Biochemist: Which surface does this nanobody cover on the Nitrospirota Cupin 2 conserved barrel domain-containing protein?

The target is: MHIYNVSDLALNNECECVLGSTDLKTHACYLVYGVLKLDEKERLIKAGKGHEEIVCLTSGEVLLKGEKETFNLKQGQAFHIKGDEAYLMDNAGSVDAVYVIAGGHSEAHNHKWEG

The starting nanobody is: QVQLQESGGGLVQPGGSLRLSCAASGRLDSDAMMSWFRQAPGKEREFVAVAIRDTDITFYADSVQGRFTVSRDDAKNTVYLQMNSLKPEDTAVYYCAIREIRYYRPYDRYWGQGTQVTVSA

Structure prediction before any mutation:
């Protein structure tokens, strides 16, 4: 079992760390840990093609500005991003915002589990 | 590996229009983010607009919303910035930038050399 210090990894990589297939030796899932510093704006949040993400805010408050909607996300809240969606994220709080993103593959049309 | 060439800058009067172009040489991934940034004298570089390749997704900074339009020609790997109703505060060096989303992580950002836009009476 390997324990990753994602907060330190993020600080050494422009405040965002990705644990993906290179780190995990699997394509089943990935994780992003990110910090949006106070007064930082316009960080692009988008899943890669063929992927979807859940963005969960663990500290602070952010404003998500999408094509069709704008909304706040507060500590303890999460939202779902499909591969064809994108948002600009601004720090809207009084402290650094910390978020975790869980990611995986989008559903395929011919998957059988929907019976 | 990716080289960017900007064009279309110049001197224009307030209320005028300019169209910037940025051509990318080299291979781009299908969801590359083709962006415009600008830097005015004595200020930090700021985001202007982004178009995401192979989608209809575009975003604009609040200061240019409604006046600027970003577009792209994916066959030519070219992004455009149509700038209308120009104001003196739009005076800056405009940079083209490309960042690729590889799978689930950002990939290198490539920058052009910049093109000067000057808006003055």
């Amino acid at each position: 079992m390997h324990i990753y210090n994602v907060s330190d990894l993020a600080l050494n990589n422009e405040c965002e760390c990705v644990l993906g297939s290179t780190d995990l030796k699997t394509h089943a899932c990935y994780l992003v840990y990110g910090v949006l510093k106070l007064d930082e704006k316009e960080r692009l949040i988008k899943a890669g093609k063929g992927h979807e993400e859940i963005v969960c805010l663990t500290s602070g408050e952010v404003l998500l500005k999408g094509e069709k909607e704008t909304f706040n996300l507060k500590q303890g809240q999460a939202f779902h991003i499909k591969g064809d969606e994108a948002y600009l994220m601004d720090n809207a709080g009084s402290v650094d915002a910390v978020y975790v993103i869980a990611g995986g593959h989008s559903e395929a049309h011919n998957h059988k589990w929907e019976g | 590996q990716v080289q960017l060439q900007e064009s279309g800058g110049g001197l224009v009067q307030p209320g005028g229009s300019l169209r910037l172009s940025c051509a990318a040489s080299g291979r781009l991934d299908s969801d590359a983010m083709m962006s415009w940034f600008r830097q005015a004298p004595g200020k930090e570089r700021e985001f202007v607009a982004v178009a995401i390749r192979d989608t209809d997704i575009t975003f604009y900074a609040d200061s240019v919303q409604g006046r600027f339009t970003v577009s792209r020609d994916d066959a030519k790997n070219t992004v455009y910035l149509q700038m209308n109703s120009l104001k003196p505060e739009d005076t800056a060096v405009y940079y083209c930038a490309i960042r690729e989303i590889r799978y689930y992580r950002p990939y290198d950002r490539y920058w052009g050399q910049g093109t000067q836009v000057t808006v003055s009476a």

Structural biologist: Numbering sequentially along each chain, CDR2 lies across the target's strand residues L44, Y87 and L88 and neighbouring loops, while CDR3 reaches its V18, G20 and Y30. All structures and binding effects here come from computation, not measurement.

Biochemist: Call the best design so far the template. What happens to binding with Y103G/Y104R in CDR3?

Structural biologist: Predicted binding decreases. R104 forms salt bridges with target E16 and E53 but gives up tyrosine's packing on G20 and Y30, and G103 touches nothing steadily. The pose shifts, and the binder's D31, F47 and I57 lose contacts, perhaps outweighing the new charge pairs.

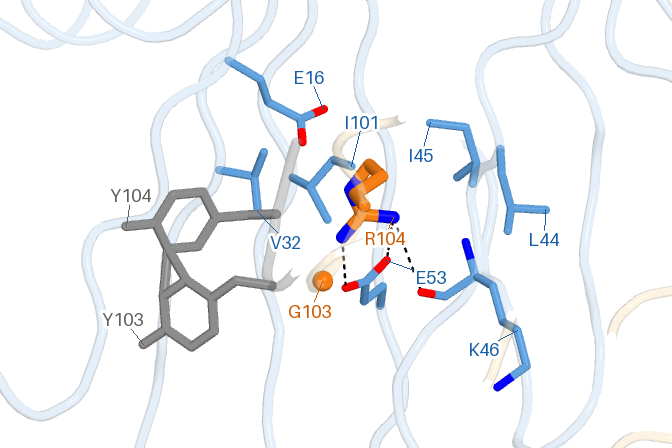
Y103G/Y104R near target E16, K46 and E53, with the old binder overlaid on the new pose, old side chains gray, new ones orange and target residues blue. Dashes in these pictures mark polar contacts in a single prediction; the text follows the consensus of the predictions, so the two can differ.

Biochemist: Does I101A/R105H improve, impair or maintain binding?

Structural biologist: It likely improves it, and becomes the template. Both CDR3 positions actually touch less, with 105 leaving target V18. But the pose shifts, bringing binder V50 onto target L44 and binder R102 onto V32. That reseating may be the benefit.

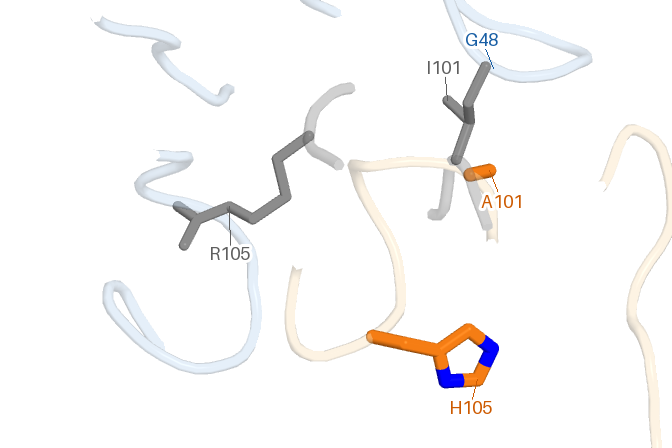
I101A/R105H near target G48, with the old binder overlaid on the new pose.

Biochemist: Tell me if F59V/Y103N/P106G compromises binding.

Structural biologist: Yes, severely, by prediction. In CDR2, F59 covers target L44, G66, A86, Y87 and L88; valine reaches only L88. N103 loses tyrosine's packing on the target's Y30, H51 and H105, and G106 gives up a faint touch on T22. Lost packing is a plausible cause, though no single mutation can be blamed.

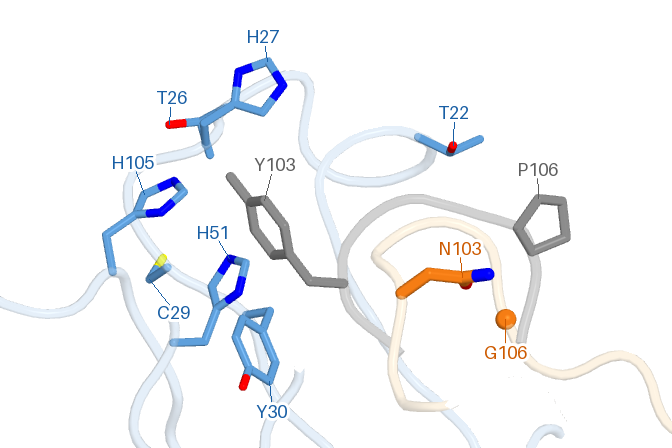
Y103N and P106G near target T22, Y30 and H51.

Biochemist: Is F59L/R99Y worse than the template?

Structural biologist: No, it is predicted to be equivalent, so the template stays. Leucine keeps most of the hydrophobic patch, losing target L44 and adding E67. Y99 drops CDR3's salt bridge to target E14, while binder D62 gains one with K65, possibly compensating.

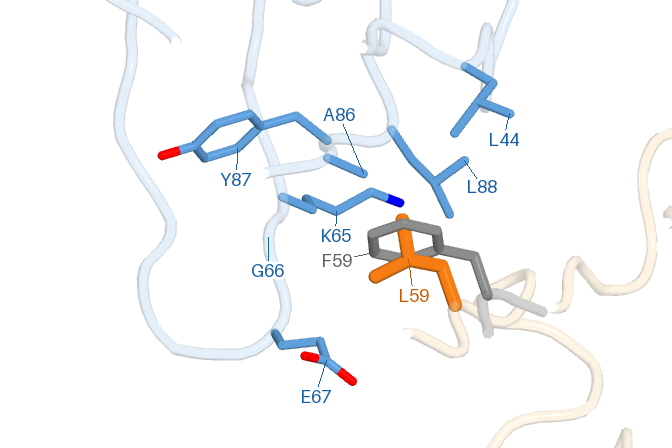
F59L beside target G66, Y87 and L88.

Biochemist: Would Y103N alone be an upgrade?

Structural biologist: More of a wash in the model, and it isn't kept. Asparagine still packs on target Y30 and H51 and adds a hydrogen bond to H51. This points to F59V or P106G, or the combination, behind the earlier steep drop.

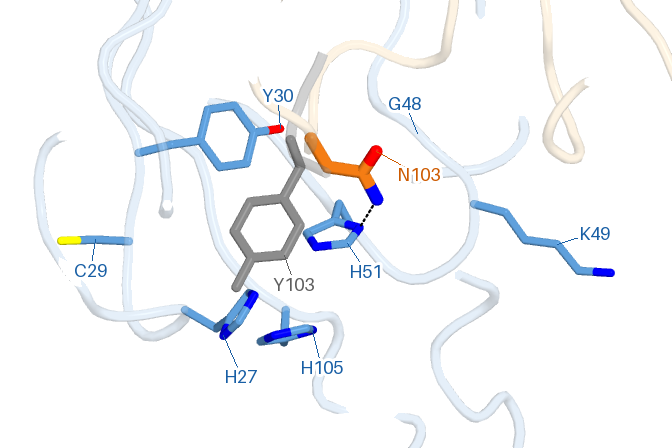
Y103N beside target Y30 and H51.

Biochemist: Is I57P likely to gain or lose affinity?

Structural biologist: Likely to lose it. This CDR2 isoleucine packs on target E67 and A86, while proline keeps only E67, and binder D31 loses its salt bridge to K46. Proline may be too short here, or constrain the backbone awkwardly.

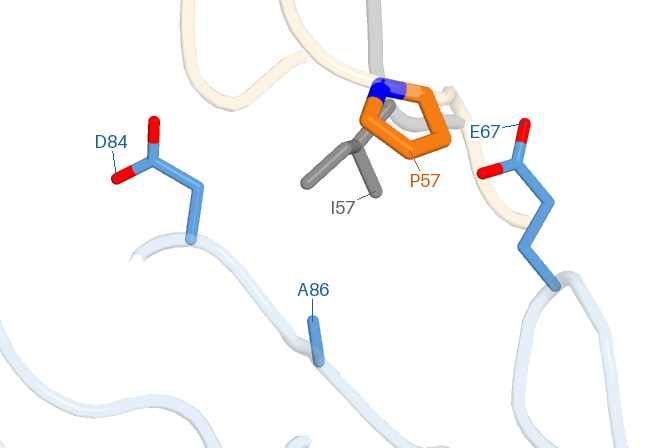
I57P near target E67 and A86.

Biochemist: What if I introduce D31G/R99P/Y103N?

Structural biologist: Modelled binding decreases. G31 in CDR1 loses the salt bridge to target K46 and the hydrogen bond to K49's backbone. P99 loses the bridge to E14, and N103 packs only on H51. Since Y103N alone is tolerated, I suspect the lost polar contacts.

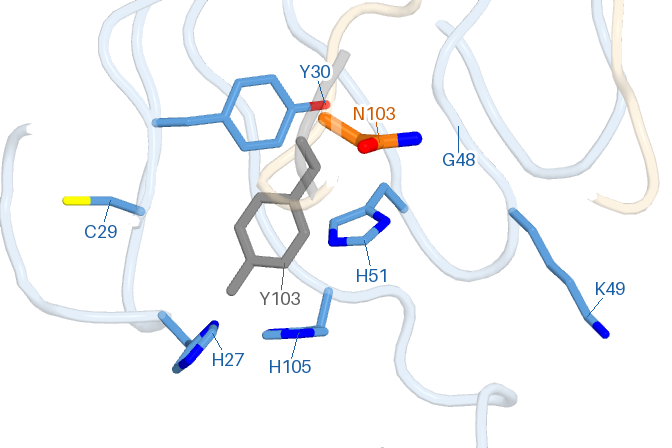
Y103N near target Y30, K49 and H51.

Biochemist: Estimate the effect of F59M.

Structural biologist: It likely improves binding, giving a new template. Methionine leaves target L44 but holds G66, A86, Y87 and L88. Binder D62 gains a salt bridge to K65 as D31 loses its bridge to K46. That trade doesn't clearly explain the gain; the flexible chain may simply fit better.

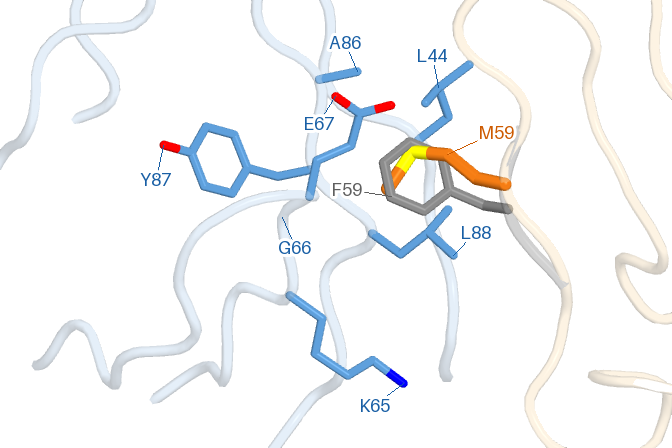
F59M beside target G66, A86, Y87 and L88.

Biochemist: Does D31G/H105F/Y107M compromise binding?

Structural biologist: Yes, the prediction is weaker. G31 again loses its hold on target K49. M107 loses a backbone hydrogen bond to target N13 and only grazes V18, where tyrosine packs. F105, like histidine, hardly reaches the target, so it offers little compensation.

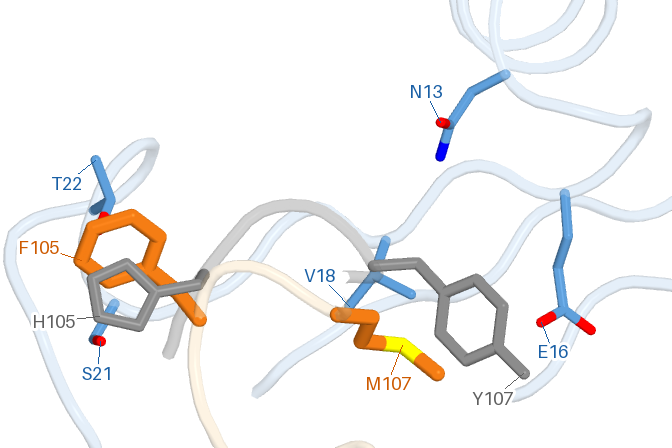
H105F and Y107M near target N13, V18 and T22.

Biochemist: Is M59I worse than the template?

Structural biologist: Yes, far worse in the model. Isoleucine keeps target A86 and L88 but loses G66 and Y87, and binder Y107 lets go of N13 and V18. Like valine, isoleucine branches beside the backbone, which probably suits this patch poorly.

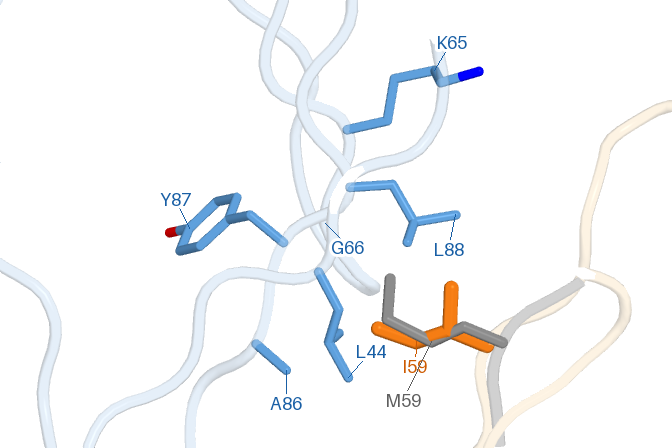
M59I near target G66, A86, Y87 and L88.

Biochemist: Suppose someone swaps in R102W. An upgrade?

Structural biologist: No, a predicted downgrade. This CDR3 arginine packs on target V18 and V32 while forming salt bridges with E16 and E53. Tryptophan preserves that packing but neither bridge, suggesting the charge matters. Binder Y103 also loses its backbone hydrogen bond to S21.

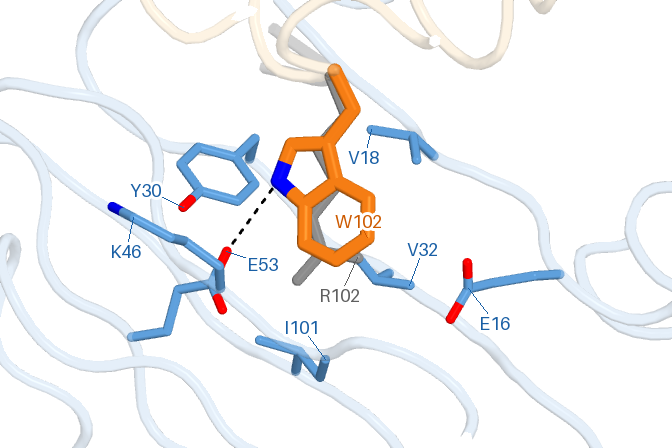
R102W among target E16, V18, V32 and E53.

Biochemist: Would M59F/H105R gain or lose affinity?

Structural biologist: It is likely to lose it. Restoring these starting residues adds packing, F59 on target L44 and E67 and R105 on T22. Yet binder D62 loses its bridge to K65, and Y103 its bond to S21. The result agrees with methionine's earlier advantage.

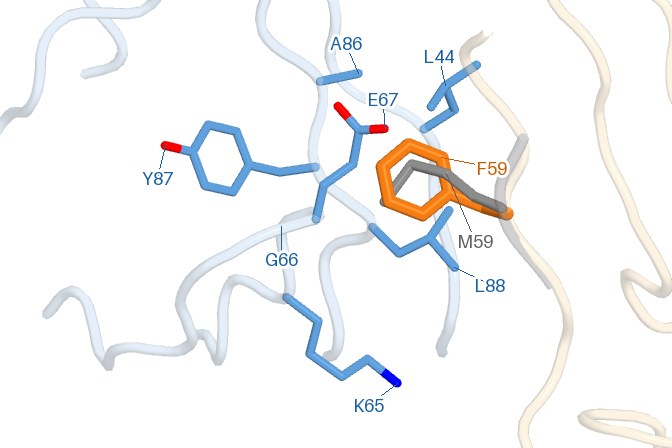
M59F beside target L44, E67 and L88.

Biochemist: What happens with I57Y/M59L?

Structural biologist: Computed binding decreases. Y57 extends from target A86 to E67 and E85 and hydrogen-bonds to A86's backbone. However, L59 loses G66, and binder Y107 loses its bond to N13. The contacts don't settle which mutation costs more.

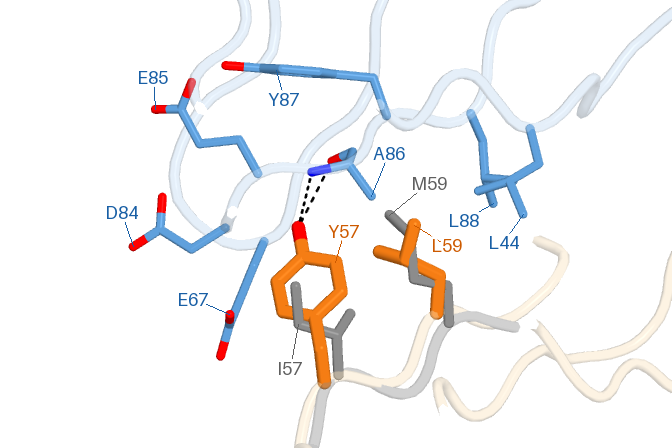
I57Y/M59L near target E67, E85, A86 and L88.

Biochemist: Does R99F/R102P/Y107F improve, impair or maintain binding?

Structural biologist: It likely impairs it. P102 loses both salt bridges and the packing on target V18 and V32, F107 has no stable contact, and the pose shifts. F99 finds target L44, and binder D31 and R109 form new bridges, apparently not enough to replace that anchor.

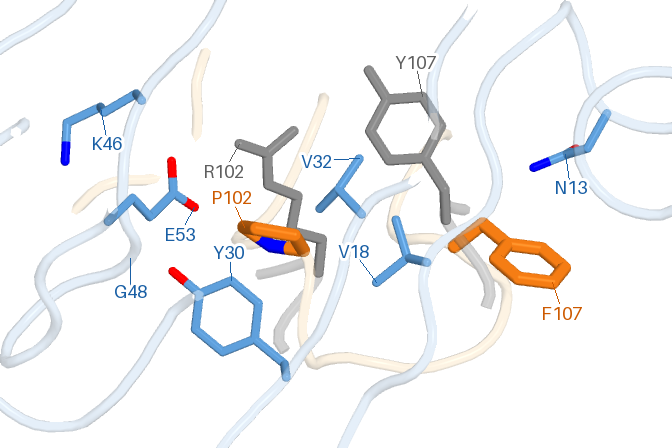
R102P and Y107F near target V18, V32 and E53, with the old and new side chains shown.

Biochemist: Tell me if P106V compromises binding.

Structural biologist: No, predicted binding is intact. Proline has no lasting contact here, and valine adds packing on target V18 without evident benefit. The template stays.

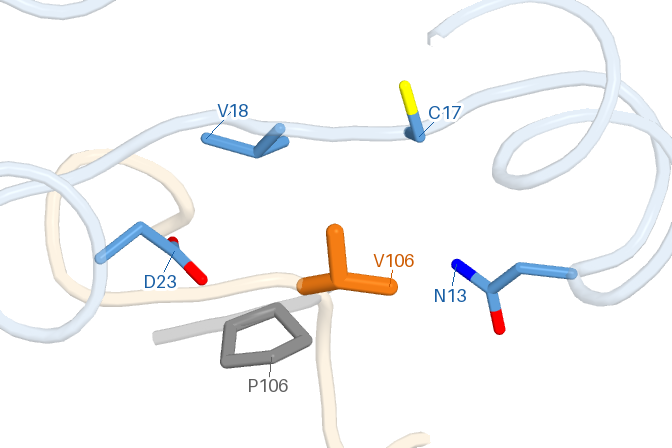
P106V near target V18.

Biochemist: Is H105Y worse than the template?

Structural biologist: No, it is modelled as equivalent and isn't kept. Histidine brushes target V18 and T22, while tyrosine packs on T22. This position seems peripheral to the interface.

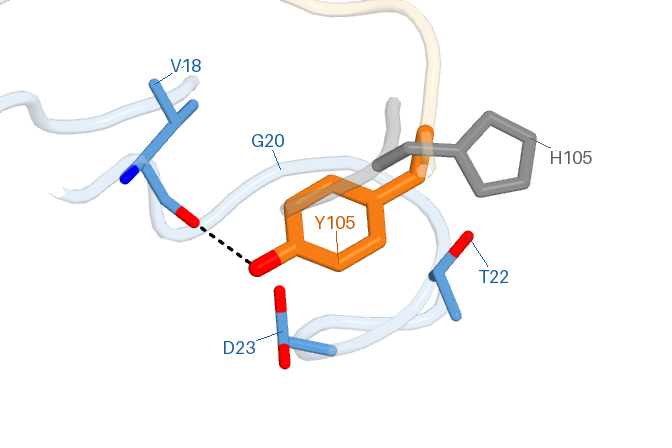
H105Y near target V18 and T22.

Biochemist: Would D29E/I52F/I57M be an upgrade?

Structural biologist: Yes, a predicted upgrade, and it becomes the template. In CDR2, F52 spreads from target K46 onto L44 and A86, and M57 from A86 onto E67 and E85. Position 29 in CDR1 makes no steady contact either way. Fuller hydrophobic packing plausibly helps, though no mutation is isolated.

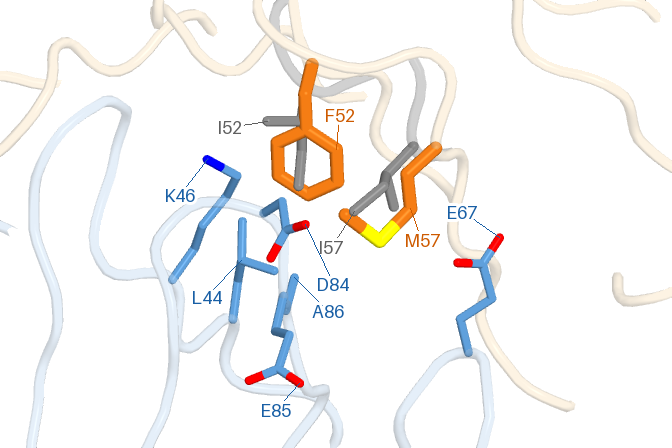
I52F and I57M beside target L44, K46, E67 and A86.

Biochemist: Is D54Q/Y104E/Y107N likely to gain or lose affinity?

Structural biologist: Likely neither, so the template stands. Q54 in CDR2 loses the salt bridge to target K46, E104 trades packing on H27 for a hydrogen bond to S21, and N107 leaves E16 and V18. Binder R99 gains a bridge to E16, but the contacts don't fully explain why so many losses are tolerated.

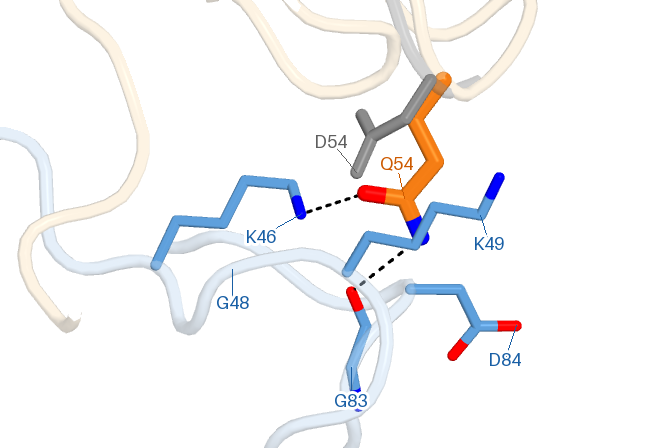
D54Q near target K46 and K49.

Biochemist: Which design is best overall?

Structural biologist: The one carrying D29E/I52F/I57M/F59M/I101A/R105H. It is predicted to bind far better than the start, with a confidently modelled interface.

Its sequence is: QVQLQESGGGLVQPGGSLRLSCAASGRLESDAMMSWFRQAPGKEREFVAVAFRDTDMTMYADSVQGRFTVSRDDAKNTVYLQMNSLKPEDTAVYYCAIREARYYHPYDRYWGQGTQVTVSA

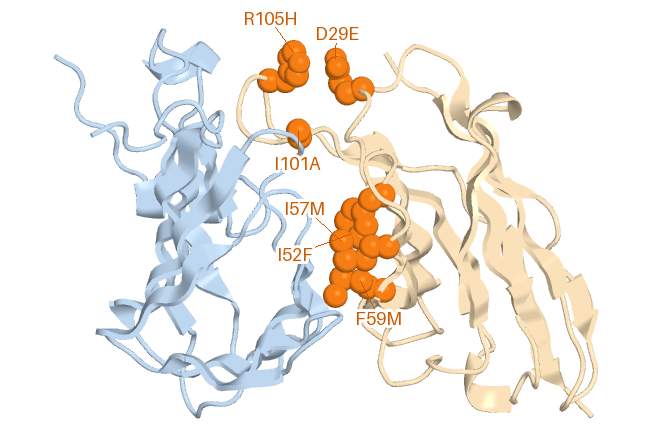
The final complex, with the target pale blue, the binder pale orange and side chains that differ from the start as orange spheres.

Biochemist: So what does this target want from a binder?

Structural biologist: The predictions favor hydrophobic CDR2 side chains over the target's L44, A86, Y87 and L88: methionine at binder position 59, with phenylalanine at 52 and methionine at 57 supported as part of a combination. In CDR3 they favor arginine at 102, packing on target V18 and V32 while pairing with E16 and E53. Binder D31 against target K49 looks worth keeping, though it is only changed alongside other residues. Binder positions 103, 105 and 106 tolerate some substitutions. The predictions argue against isoleucine and probably valine at 59, proline at 57, and removing the charge at 102.